The site on this target sets a mixed chemical problem. Charged residues (Glu52, Arg55, Lys59, Glu115, Lys217) sit close to greasy and aromatic ones (Pro73, Pro74, Phe75, Met81, Tyr178, Tyr221), with polar Thr53, His72 and Thr218 among them. A binder must match charges, satisfy hydrogen bonds and cover flat nonpolar surface all at once.

The target is peptide-methionine (S)-S-oxide reductase, an enzyme that repairs oxidised methionine. The binder is a 66-residue miniprotein. Every structure and every binding effect described here is computed; nothing has been measured.

Target sequence: MGTVAATRRCPAALLRAGRARLGAAGGARAFLLGAAPAGMLEPSKCLPGNAETNRKAPKADDKHHTLGTRLHPPFPEGTEMIVLGMGCFWCSEDLYMRRKGIHSTHVGYAQGVTENPTYAEVCTGKTNHNEVVRLVYHPDQVSLEDLLATFFEKHDPTTPNQQGNDMGTQYRSGIYYYSESQAAVAEEMKDKYQKALDSLQGPGAFGTVVTEIEPAKTFYYAELEHQQYDAKPFARGYCGLRPIGVPFPQDE
Starting binder sequence: QDKYPYVFFDPEGYQQPARDPVDIYEKLKRLGGKIKDLRVFDNQTLKELDPKMFRESIEKIKRLLE

This is the structural model for those sequences.
């Protein structure tokens, strides 16, 4: 049994970590906080955040485990980025990292309110951060449309603050863009997928695509052990993504 | 709502977000970084910003604050 196997997902890790000592005044962590919040919190109710960077994050010279490319800038000229939330970021990253046209990937925390979050803090649901994968891609080798078709096909974008058995705002569906051109593609693709869902069994039969589409905010790298998790030794090949099973429609 | 248009690397190699050149200088000083080694990136594009111009700006800030 490897000592570095991170076998717990957020909900399971929080429940099992609930054996942290019970302080007299509620010093227990997520255990005393009960179930994770159902939705986004007002910033004043979030955790305080951290003044210092997460010291388990990859350093500037660390390399992508599978591709051998950089995890941090600089990236090759002509590459673009997009940030995707689609559920557990282990599987989200594994879905993309060997795709033709992908230069690099890295997982992290984004779109929340707390600074320098850790995995444990995000698991509490009190940071408003999403688990995300950032793709660094060559747009002349793979289109954003192709990446987003995969996005909609390979998770359930209709479940607010949830993906399969993973409950919490850190598992919400989201597309976070770096340009207005990317925003336009994301909105068009979202509308196309909603229409595809509606056409099969009528409006609302599969639910509403609730994917948020926002400008990318500061991206915080997740801990090195989470980078390319499913490609590393002793990984269990976990994938918590639960696609609806409706293909992204092809253009006529 | 993102308030960090810059990122740089601290002396240990961790990426640090920053609001403006004053914030870069204050974090660099606290973390023990040297201006001559400073590399600053646009946090939206991750393109490196002109090191000569940024280093000169930070040196001016150092003189004004010290």
């Amino acid at each position: 049994m490897g000592t570095v196997a991170a076998t717990r997902r957020c909900p399971a890790a929080l429940l099992r970590a609930g054996r942290a000592r019970l302080g007299a005044a509620g010093g227990a962590r997520a255990f005393l906080l009960g179930a994770a919040p159902a939705g986004m919190l007002e910033p004043s109710k979030c955790l305080p955040g951290n003044a210092e960077t997460n010291r388990k994050a990859p350093k500037a010279d660390d390399k992508h485990h599978t591709l051998g490319t950089r995890l941090h800038p600089p990236f090759p000229e002509g590459t673009e980025m997009i940030v995707l939330g689609m559920g557990c970021f282990w599987c989200s990253e594994d879905l993309y990292m060997r795709r033709k046209g992908i230069h690099s990937t890295h997982v992290g925390y984004a779109q929340g309110v707390t600074e320098n979050p850790t995995y444990a803090e995000v698991c509490t649901g009190k940071t408003n951060h999403n688990e995300v994968v950032r793709l660094v891609y060559h747009p002349d080798q793979v289109s954003l449309e192709d990446l987003l078709a995969t996005f909609f096909e390979k998770h359930d974008p209709t479940t607010p603050n949830q993906q399969g058995n993973d409950m919490g705002t850190q598992y919400r569906s989201g597309i976070y863009y770096y340009s207005e051109s990317q925003a336009a593609v994301a909105e068009e693709m979202k509308d196309k997928y909603q229409k595809a869902l509606d056409s099969l069994q009528g409006p609302g039969a599969f639910g509403t695509v609730v994917t948020e589409i926002e400008p990318a905010k500061t991206f915080y790298y997740a801990e090195l052990e989470h980078q390319q998790y499913d490609a590393k030794p002793f990984a269990r090949g976990y994938c918590g993504l639960r696609p609806i099973g409706v293909p992204f429609p092809q253009d006529e | 709502q993102d308030k960090y248009p810059y990122v740089f690397f601290d002396p240990e190699g961790y990426q640090q977000p920053a609001r403006d050149p004053v914030d870069i200088y204050e974090k660099l000083k606290r973390l023990g970084g040297k201006i001559k080694d400073l590399r600053v990136f646009d946090n939206q594009t991750l393109k490196e910003l002109d090191p000569k111009m940024f280093r000169e700006s930070i040196e001016k800030i150092k003189r004004l604050l010290e």

In the starting model, the binder's Lys3, Glu12 and Arg30 form salt bridges with the target's Glu115, Arg55 and Glu52. Its Phe9, Phe41 and Leu46 cover nonpolar surface, and Gly13 pairs backbone to backbone with the target's Ala60. This design is the first incumbent; each round mutates the current one.

Q: Do aspartate 2 to serine, glutamine 15 to valine, glutamine 16 to tyrosine and leucine 31 to histidine together improve complementarity at the interface with the target?

A: No, predicted binding worsens by a large margin, and the incumbent stays. Before the change, Asp2 hydrogen-bonds to the target's Thr218, Gln15 hydrogen-bonds to His72, Gln16 rests on Thr53, and Leu31 only grazes Glu52. The variant has no reliable modelled placement, so its new contacts cannot be read. Valine's inability to hydrogen-bond to His72 through its side chain may contribute, but four mutations arrive together.

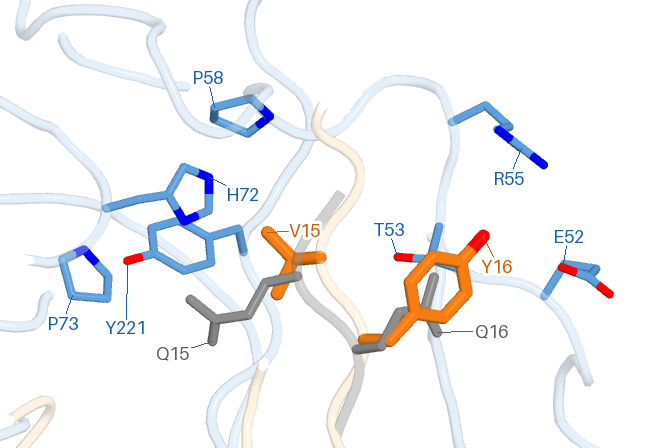
Close-up of glutamine 15 to valine and glutamine 16 to tyrosine, old side chains gray and new ones orange, near target residues Thr53, His72 and Tyr221 in blue. Throughout, dashed lines are the polar contacts of just the one model drawn; the discussion ignores those that don't recur across predictions.

Q: How would you characterise the impact of tyrosine 14 to histidine with leucine 46 to phenylalanine on the bound state?

A: The bound state is predicted to be strongly destabilised, and the incumbent stays. Tyr14 lies in a strand against the target's Thr53, Arg55 and Lys59, and hydrogen-bonds to the backbone of Arg55. Leu46, in a loop, covers Pro73, Phe75 and Met81. The variant's pose is too uncertain to show what replaces these contacts. Histidine's smaller side chain perhaps covers less of the surface, though the round cannot separate the two mutations.

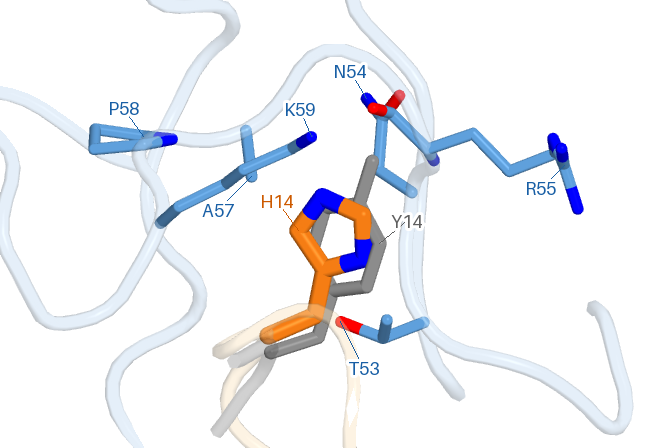
Close-up of tyrosine 14 to histidine, with target residues Thr53, Arg55 and Lys59.

Q: Would you be so kind as to tell me whether the variant with glutamine 15 to glutamate and leucine 46 to glycine binds the target more tightly or more loosely than the incumbent does?

A: More tightly, according to the prediction, so both mutations are carried forward. Glu15 keeps the hydrogen bond and the packing with the target's His72. Gly46 gives up leucine's nonpolar contacts but pairs backbone to backbone with Phe75. Nearby, Gln16 gains a hydrogen bond to Thr53, Phe41 reaches Pro74, and Lys47 hydrogen-bonds to the backbone of Thr79. Asp2, however, loses its hydrogen bonds to Thr218. The new backbone pairing may outweigh the lost leucine, but neither mutation is tested alone.

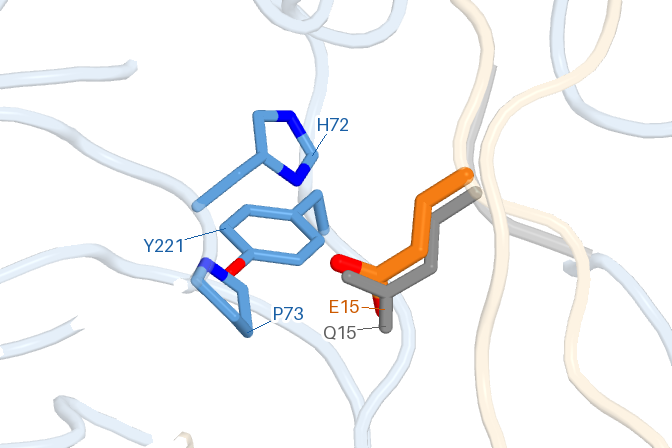
Close-up of glutamine 15 to glutamate, with target residues His72, Pro73 and Tyr221.

Q: Do glutamate 12 to tryptophan and lysine 47 to arginine improve complementarity at the interface with the target?

A: No, binding is predicted to be far worse, and the incumbent stays. Glu12, in a loop, forms a salt bridge with the target's Arg55, while Lys47 lies against Glu77 and hydrogen-bonds to the backbone of Thr79. No dependable pose emerges for the variant. A plausible reason is that tryptophan has no charge to offer Arg55; arginine at 47 at least keeps lysine's positive charge.

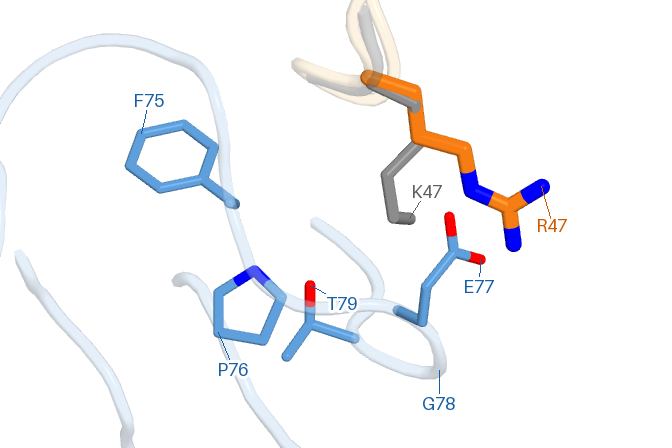
Close-up of lysine 47 to arginine, the variant laid onto the incumbent's pose, with target residues Phe75, Glu77 and Thr79.

Q: How would you characterise the impact of phenylalanine 9 to tyrosine, proline 17 to lysine and aspartate 20 to asparagine on the bound state?

A: The bound state is predicted to be stabilised, and all three mutations are carried forward. Tyr9 still covers the target's Ala60 and His72, and adds a hydrogen bond to His72. Position 17, previously without steady contact, now packs against Thr218 and Tyr220 and hydrogen-bonds to the backbone of Phe219. Position 20 touches nothing before or after. Asp2 regains a hydrogen bond to Thr218, and Glu15 trades its side-chain hydrogen bond to His72 for a backbone one to Thr53. The added polar groups at 9 and 17 probably help, in proportions unknown.

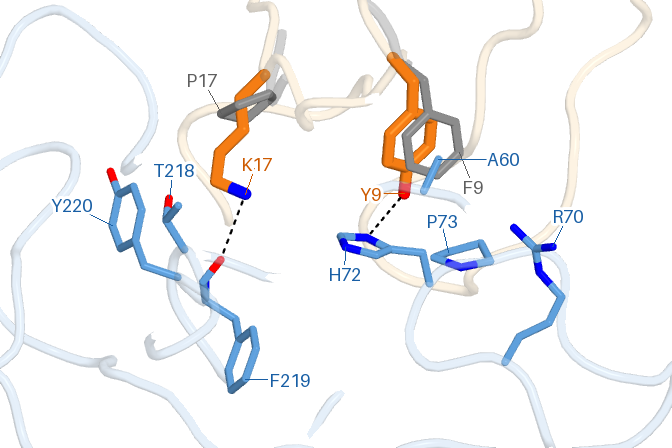
Close-up of phenylalanine 9 to tyrosine and proline 17 to lysine, with target residues Ala60, His72, Thr218 and Tyr220.

Q: Would you be so kind as to tell me whether the variant with glutamate 12 to arginine, tyrosine 14 to arginine and arginine 30 to serine binds more tightly or more loosely than the incumbent does?

A: Much more loosely, by the prediction, so the incumbent stays. Two salt bridges are at stake, Glu12 with the target's Arg55 and Arg30 with Glu52, along with Tyr14's contacts on Arg55 and Lys59. The variant cannot be placed with any certainty. Setting new positive charge beside Arg55 and Lys59 likely causes repulsion.

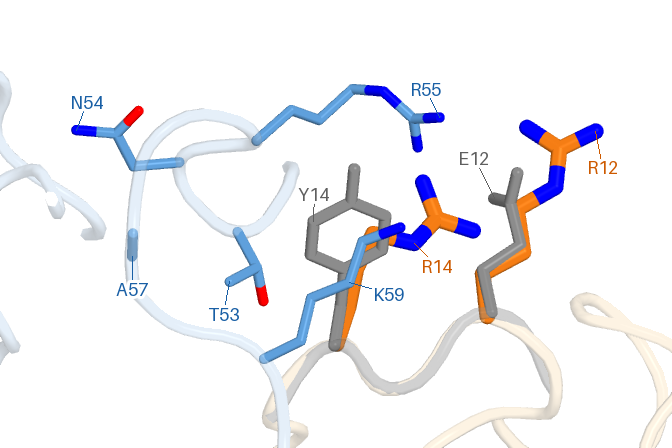
Close-up of tyrosine 14 to arginine and glutamate 12 to arginine, laid onto the incumbent's pose, with target residues Thr53, Arg55 and Lys59.

Q: Do aspartate 2 to glutamate, arginine 19 to lysine, proline 21 to leucine and phenylalanine 54 to methionine improve complementarity at the interface with the target?

A: Yes, binding is predicted to improve, and all four mutations are carried forward. Yet Glu2 simply repeats Asp2's hydrogen bond and packing with the target's Thr218, and positions 19, 21 and 54 have no steady target contact before or after. The contacts therefore do not explain the gain.

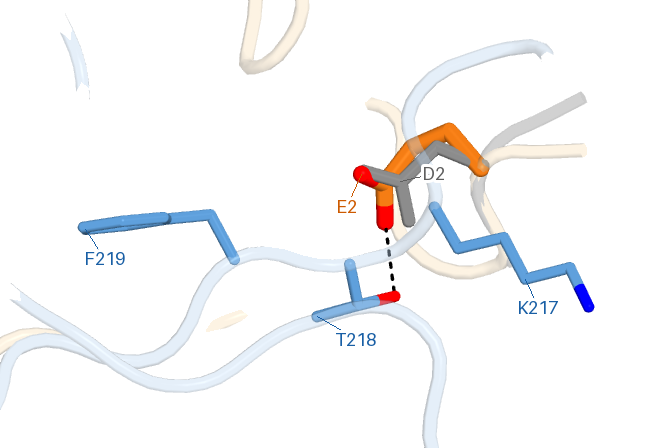
Close-up of aspartate 2 to glutamate, with target residues Lys217, Thr218 and Phe219.

Q: How would you characterise the impact of tyrosine 9 to isoleucine with arginine 39 to methionine on the bound state?

A: The bound state is predicted to be severely destabilised, and the incumbent stays. Ile9 merely brushes the target's Ala60, losing both the packing and the hydrogen bond that Tyr9 has with His72. Phe41 also comes away from Pro73 and Pro74. A new salt bridge from Asp10 to Arg55 does not make up for this. Isoleucine has neither aromatic ring nor hydroxyl, which may be why His72 is lost; Arg39 was only a marginal contact.

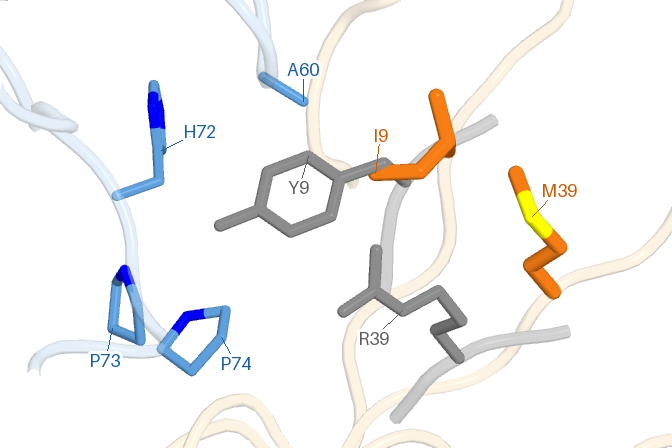
Close-up of tyrosine 9 to isoleucine and arginine 39 to methionine, with target residues Ala60, His72, Pro73 and Pro74.

Q: Would you be so kind as to tell me whether the variant with tyrosine 9 to phenylalanine, glutamate 12 to lysine, glutamate 15 to phenylalanine and phenylalanine 41 to methionine binds more tightly or more loosely than the incumbent does?

A: Far more loosely, the model predicts, and the incumbent stays. The mutated residues contact the target's His72, Arg55, Tyr221, Pro73 and Pro74 in the incumbent, but the variant's own contacts remain unresolved. Lysine 12 would place like charge near Arg55, a probable liability, though the blame cannot be divided among four mutations.

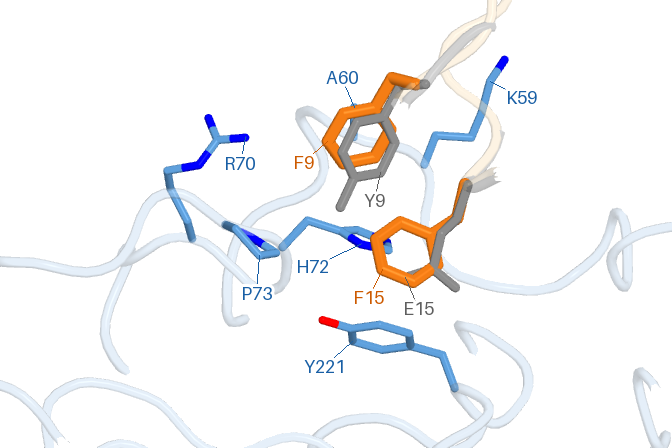
Close-up of glutamate 15 to phenylalanine and tyrosine 9 to phenylalanine, laid onto the incumbent's pose, with target residues Ala60, His72 and Tyr221.

Q: Do glutamine 1 to lysine, glutamate 12 to methionine, glutamate 15 to arginine and lysine 47 to phenylalanine improve complementarity at the interface with the target?

A: No, predicted binding worsens greatly, and the incumbent stays. Gln1 has only passing contact with the target, but Glu12 pairs with Arg55, Glu15 lies on His72 and Tyr221, and Lys47 rests against Glu77. The variant's position is not predicted firmly enough to trace the changes. Uncharged methionine probably forfeits the pairing with Arg55, as one possible cause among several.

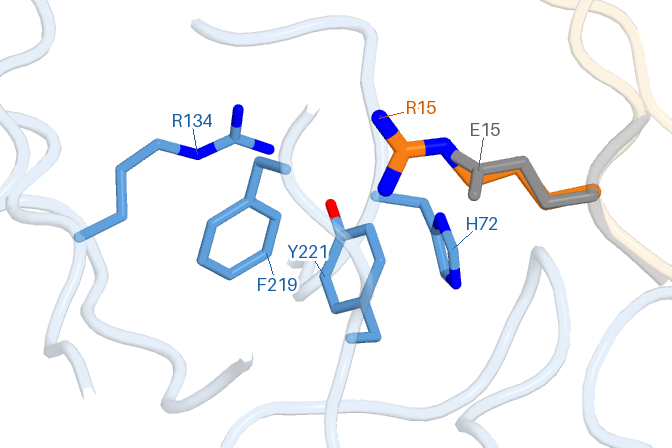
Close-up of glutamate 15 to arginine, laid onto the incumbent's pose, with target residues His72, Phe219 and Tyr221.

Q: How would you characterise the impact of glycine 13 to serine, tyrosine 14 to glutamate and glutamine 44 to leucine on the bound state?

A: The bound state is predicted to be greatly destabilised, and the incumbent stays. Gly13 pairs through its backbone with the target's Ala60, Tyr14 covers Arg55 and Lys59, and Gln44 packs on Tyr178. The variant offers no trustworthy contacts for comparison. Glutamate's charge could suit Arg55 and Lys59, but it lacks tyrosine's aromatic surface, which may matter more here.

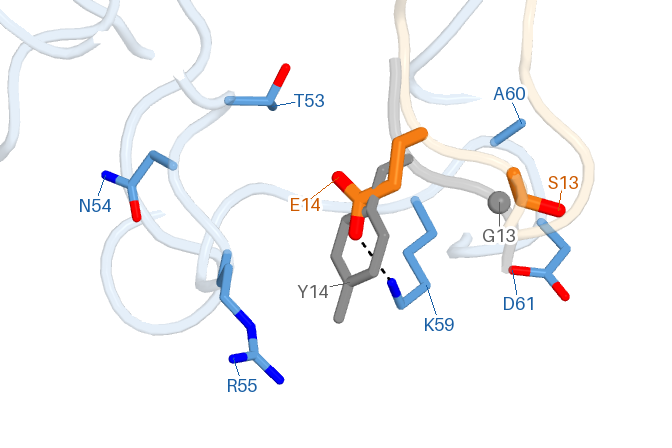
Close-up of tyrosine 14 to glutamate and glycine 13 to serine, with target residues Arg55, Lys59 and Ala60.

Q: Would you be so kind as to tell me whether the variant with tyrosine 9 to phenylalanine, glutamate 15 to glutamine and lysine 17 to proline binds more tightly or more loosely than the incumbent does?

A: Much more loosely, as predicted, so the incumbent stays. All three positions return to their starting residues. This puts at risk Tyr9's hydrogen bond to the target's His72 and Lys17's packing on Thr218 and Tyr220; the new pose is too doubtful to confirm the losses. Removing polar groups at 9 and 17 is a likely factor, but the round does not isolate either.

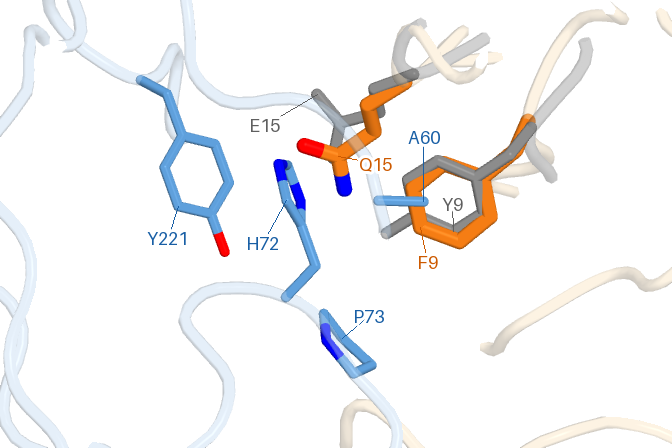
Close-up of glutamate 15 to glutamine and tyrosine 9 to phenylalanine, with target residues Ala60, His72 and Tyr221.

Q: Do glutamate 12 to threonine and lysine 17 to valine improve complementarity at the interface with the target?

A: No, binding is predicted to be far worse, and the incumbent stays. Thr12 loses the salt bridge with the target's Arg55, gaining only a backbone hydrogen bond to Lys59. Val17 just skims Thr218 and leaves Tyr220. New hydrogen bonds from Tyr14 to the backbone of Arg55 and from Gln16 to Thr53 do not compensate. Loss of charge at 12 and of length at 17 may both count.

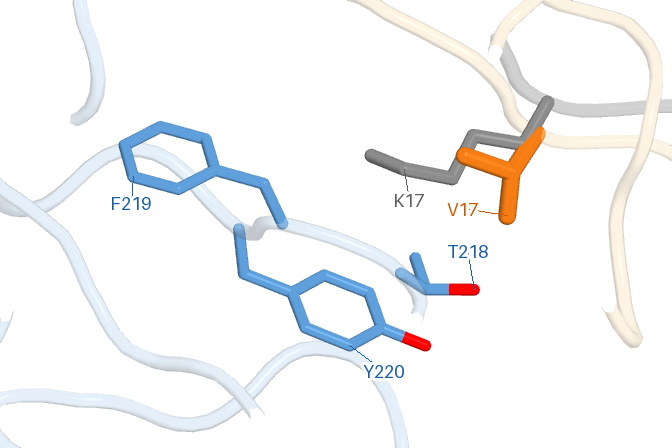
Close-up of lysine 17 to valine, with target residues Thr218, Phe219 and Tyr220.

Q: How would you characterise the impact of tyrosine 9 to valine with arginine 30 to lysine on the bound state?

A: The bound state is predicted to be heavily destabilised, and the incumbent stays. Val9 keeps the target's Ala60 but loses His72. Lys30 makes no steady contact, so Arg30's salt bridge with Glu52 disappears even though the positive charge remains. Phe41 also leaves Pro73, and Gln44 leaves Tyr178. Valine is probably too small and nonpolar to replace tyrosine, but the share due to position 30 is unknown.

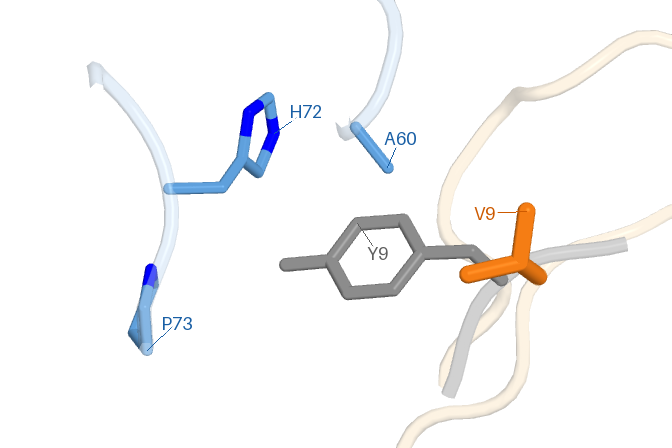
Close-up of tyrosine 9 to valine, with target residues Ala60, His72 and Pro73.

Q: Would you be so kind as to tell me whether the variant with lysine 3 to arginine and glutamate 15 to lysine binds more tightly or more loosely than the incumbent does?

A: Far more loosely, on the model's reckoning, and the incumbent stays. Lys3 forms a salt bridge with the target's Glu115; Glu15 touches His72 and Tyr221. The variant's contacts cannot be judged. Arginine preserves the charge at 3, whereas lysine reverses it at 15, so the latter is the more suspect change, though this is unproven.

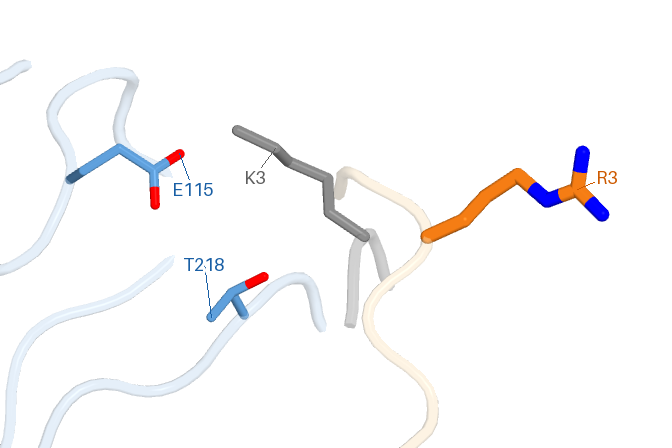
Close-up of lysine 3 to arginine, laid onto the incumbent's pose, with target residues Glu115 and Thr218.

Q: Do phenylalanine 41 to isoleucine and glycine 46 to isoleucine improve complementarity at the interface with the target?

A: No, predicted binding worsens markedly, far below the incumbent, which stays. Ile41 holds the target's Pro73 but drops Pro74. Ile46 packs on Pro73 and Met81, where Gly46 makes only faint contact. Meanwhile Tyr4 loses Thr218 and Gln44 loses Tyr178. The bulkier side chain at 46 possibly disturbs its neighbours, so extra nonpolar contact there brings no net benefit.

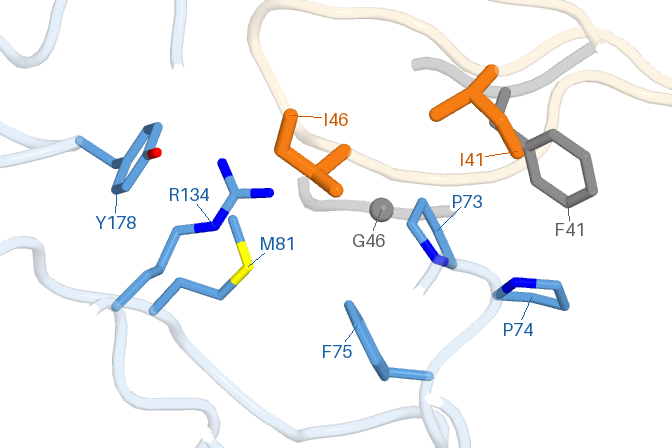
Close-up of glycine 46 to isoleucine and phenylalanine 41 to isoleucine, with target residues Pro73, Pro74, Met81 and Tyr178.

Q: How would you characterise the impact of tyrosine 14 to glutamine with threonine 45 to leucine on the bound state?

A: The bound state is predicted to be destabilised, plainly but not drastically, and the incumbent stays. Gln14 still packs on the target's Lys59 but no longer on Arg55. Leu45 loses a faint touch on Met81. Glutamine lacks tyrosine's aromatic ring, which may explain the reduced coverage.

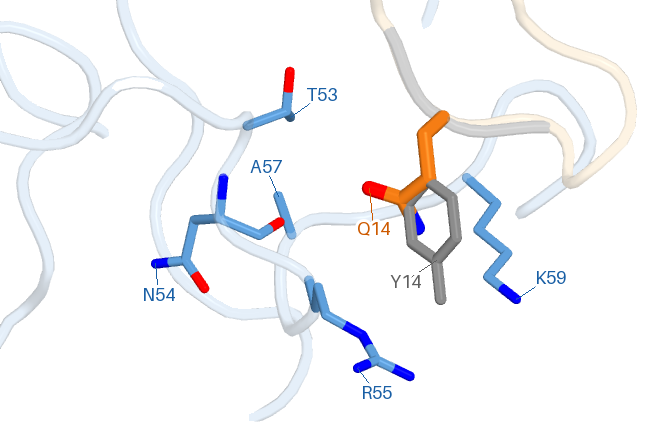
Close-up of tyrosine 14 to glutamine, with target residues Arg55 and Lys59.

Q: Would you be so kind as to tell me whether the variant with glutamate 12 to aspartate and tyrosine 14 to serine binds more tightly or more loosely than the incumbent does?

A: Much more loosely, the prediction says, so the incumbent stays. The binder settles in a different pose, and neither Asp12 nor Ser14 keeps steady contact with the target, so Arg55 and Lys59 lose their partners there. Both new side chains are shorter, which may leave them unable to hold the original arrangement.

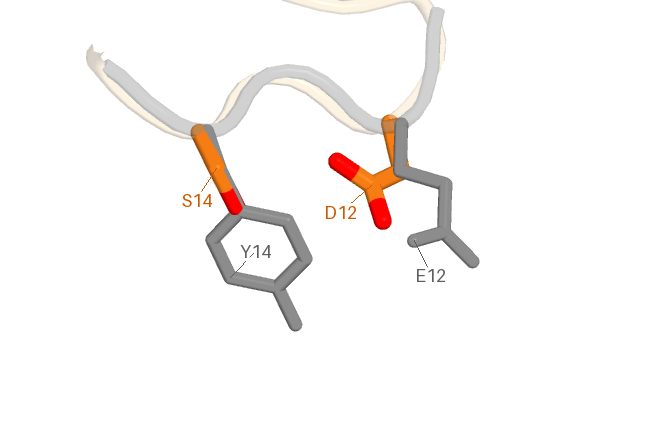
Close-up of tyrosine 14 to serine and glutamate 12 to aspartate, with the old binder laid onto the new pose and no target residue close enough to be drawn.

Q: Which design is the overall best?

A: It is the incumbent formed when glutamate 2, lysine 19, leucine 21 and methionine 54 join the earlier gains: tyrosine 9, glutamate 15, lysine 17, asparagine 20 and glycine 46. It is predicted to bind far better than the starting design.

Final binder sequence: QEKYPYVFYDPEGYEQKAKNLVDIYEKLKRLGGKIKDLRVFDNQTGKELDPKMMRESIEKIKRLLE

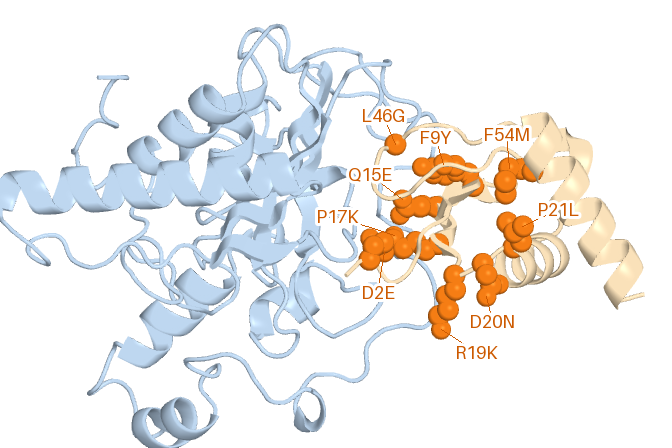
The whole final complex, target pale blue and binder pale orange, with side chains that differ from the start shown as orange spheres.

Q: What does this target want from a binder?

A: The predictions favor matched charge first: Glu12 facing the target's Arg55, Arg30 facing Glu52, and Lys3 facing Glu115. Every replacement tried at 12 falls far behind, even aspartate, though always alongside other mutations. They also favor aromatic residues with the right polarity: Tyr9 against Ala60 and His72, Tyr14 over Arg55 and Lys59, and Phe41 on Pro73 and Pro74. At 15, glutamate is the favored choice, and at 17 a long, polar lysine reaching Thr218 and Tyr220. An acidic residue at 2 suits Thr218, while Gly13 supplies backbone pairing with Ala60, and glycine is preferred to isoleucine at 46. What the predictions advise against is positive or uncharged side chains at 12, small aliphatic ones at 9, and loss of the aromatic ring at 14. Since most mutations were tested in groups, these are leanings rather than proofs for single positions.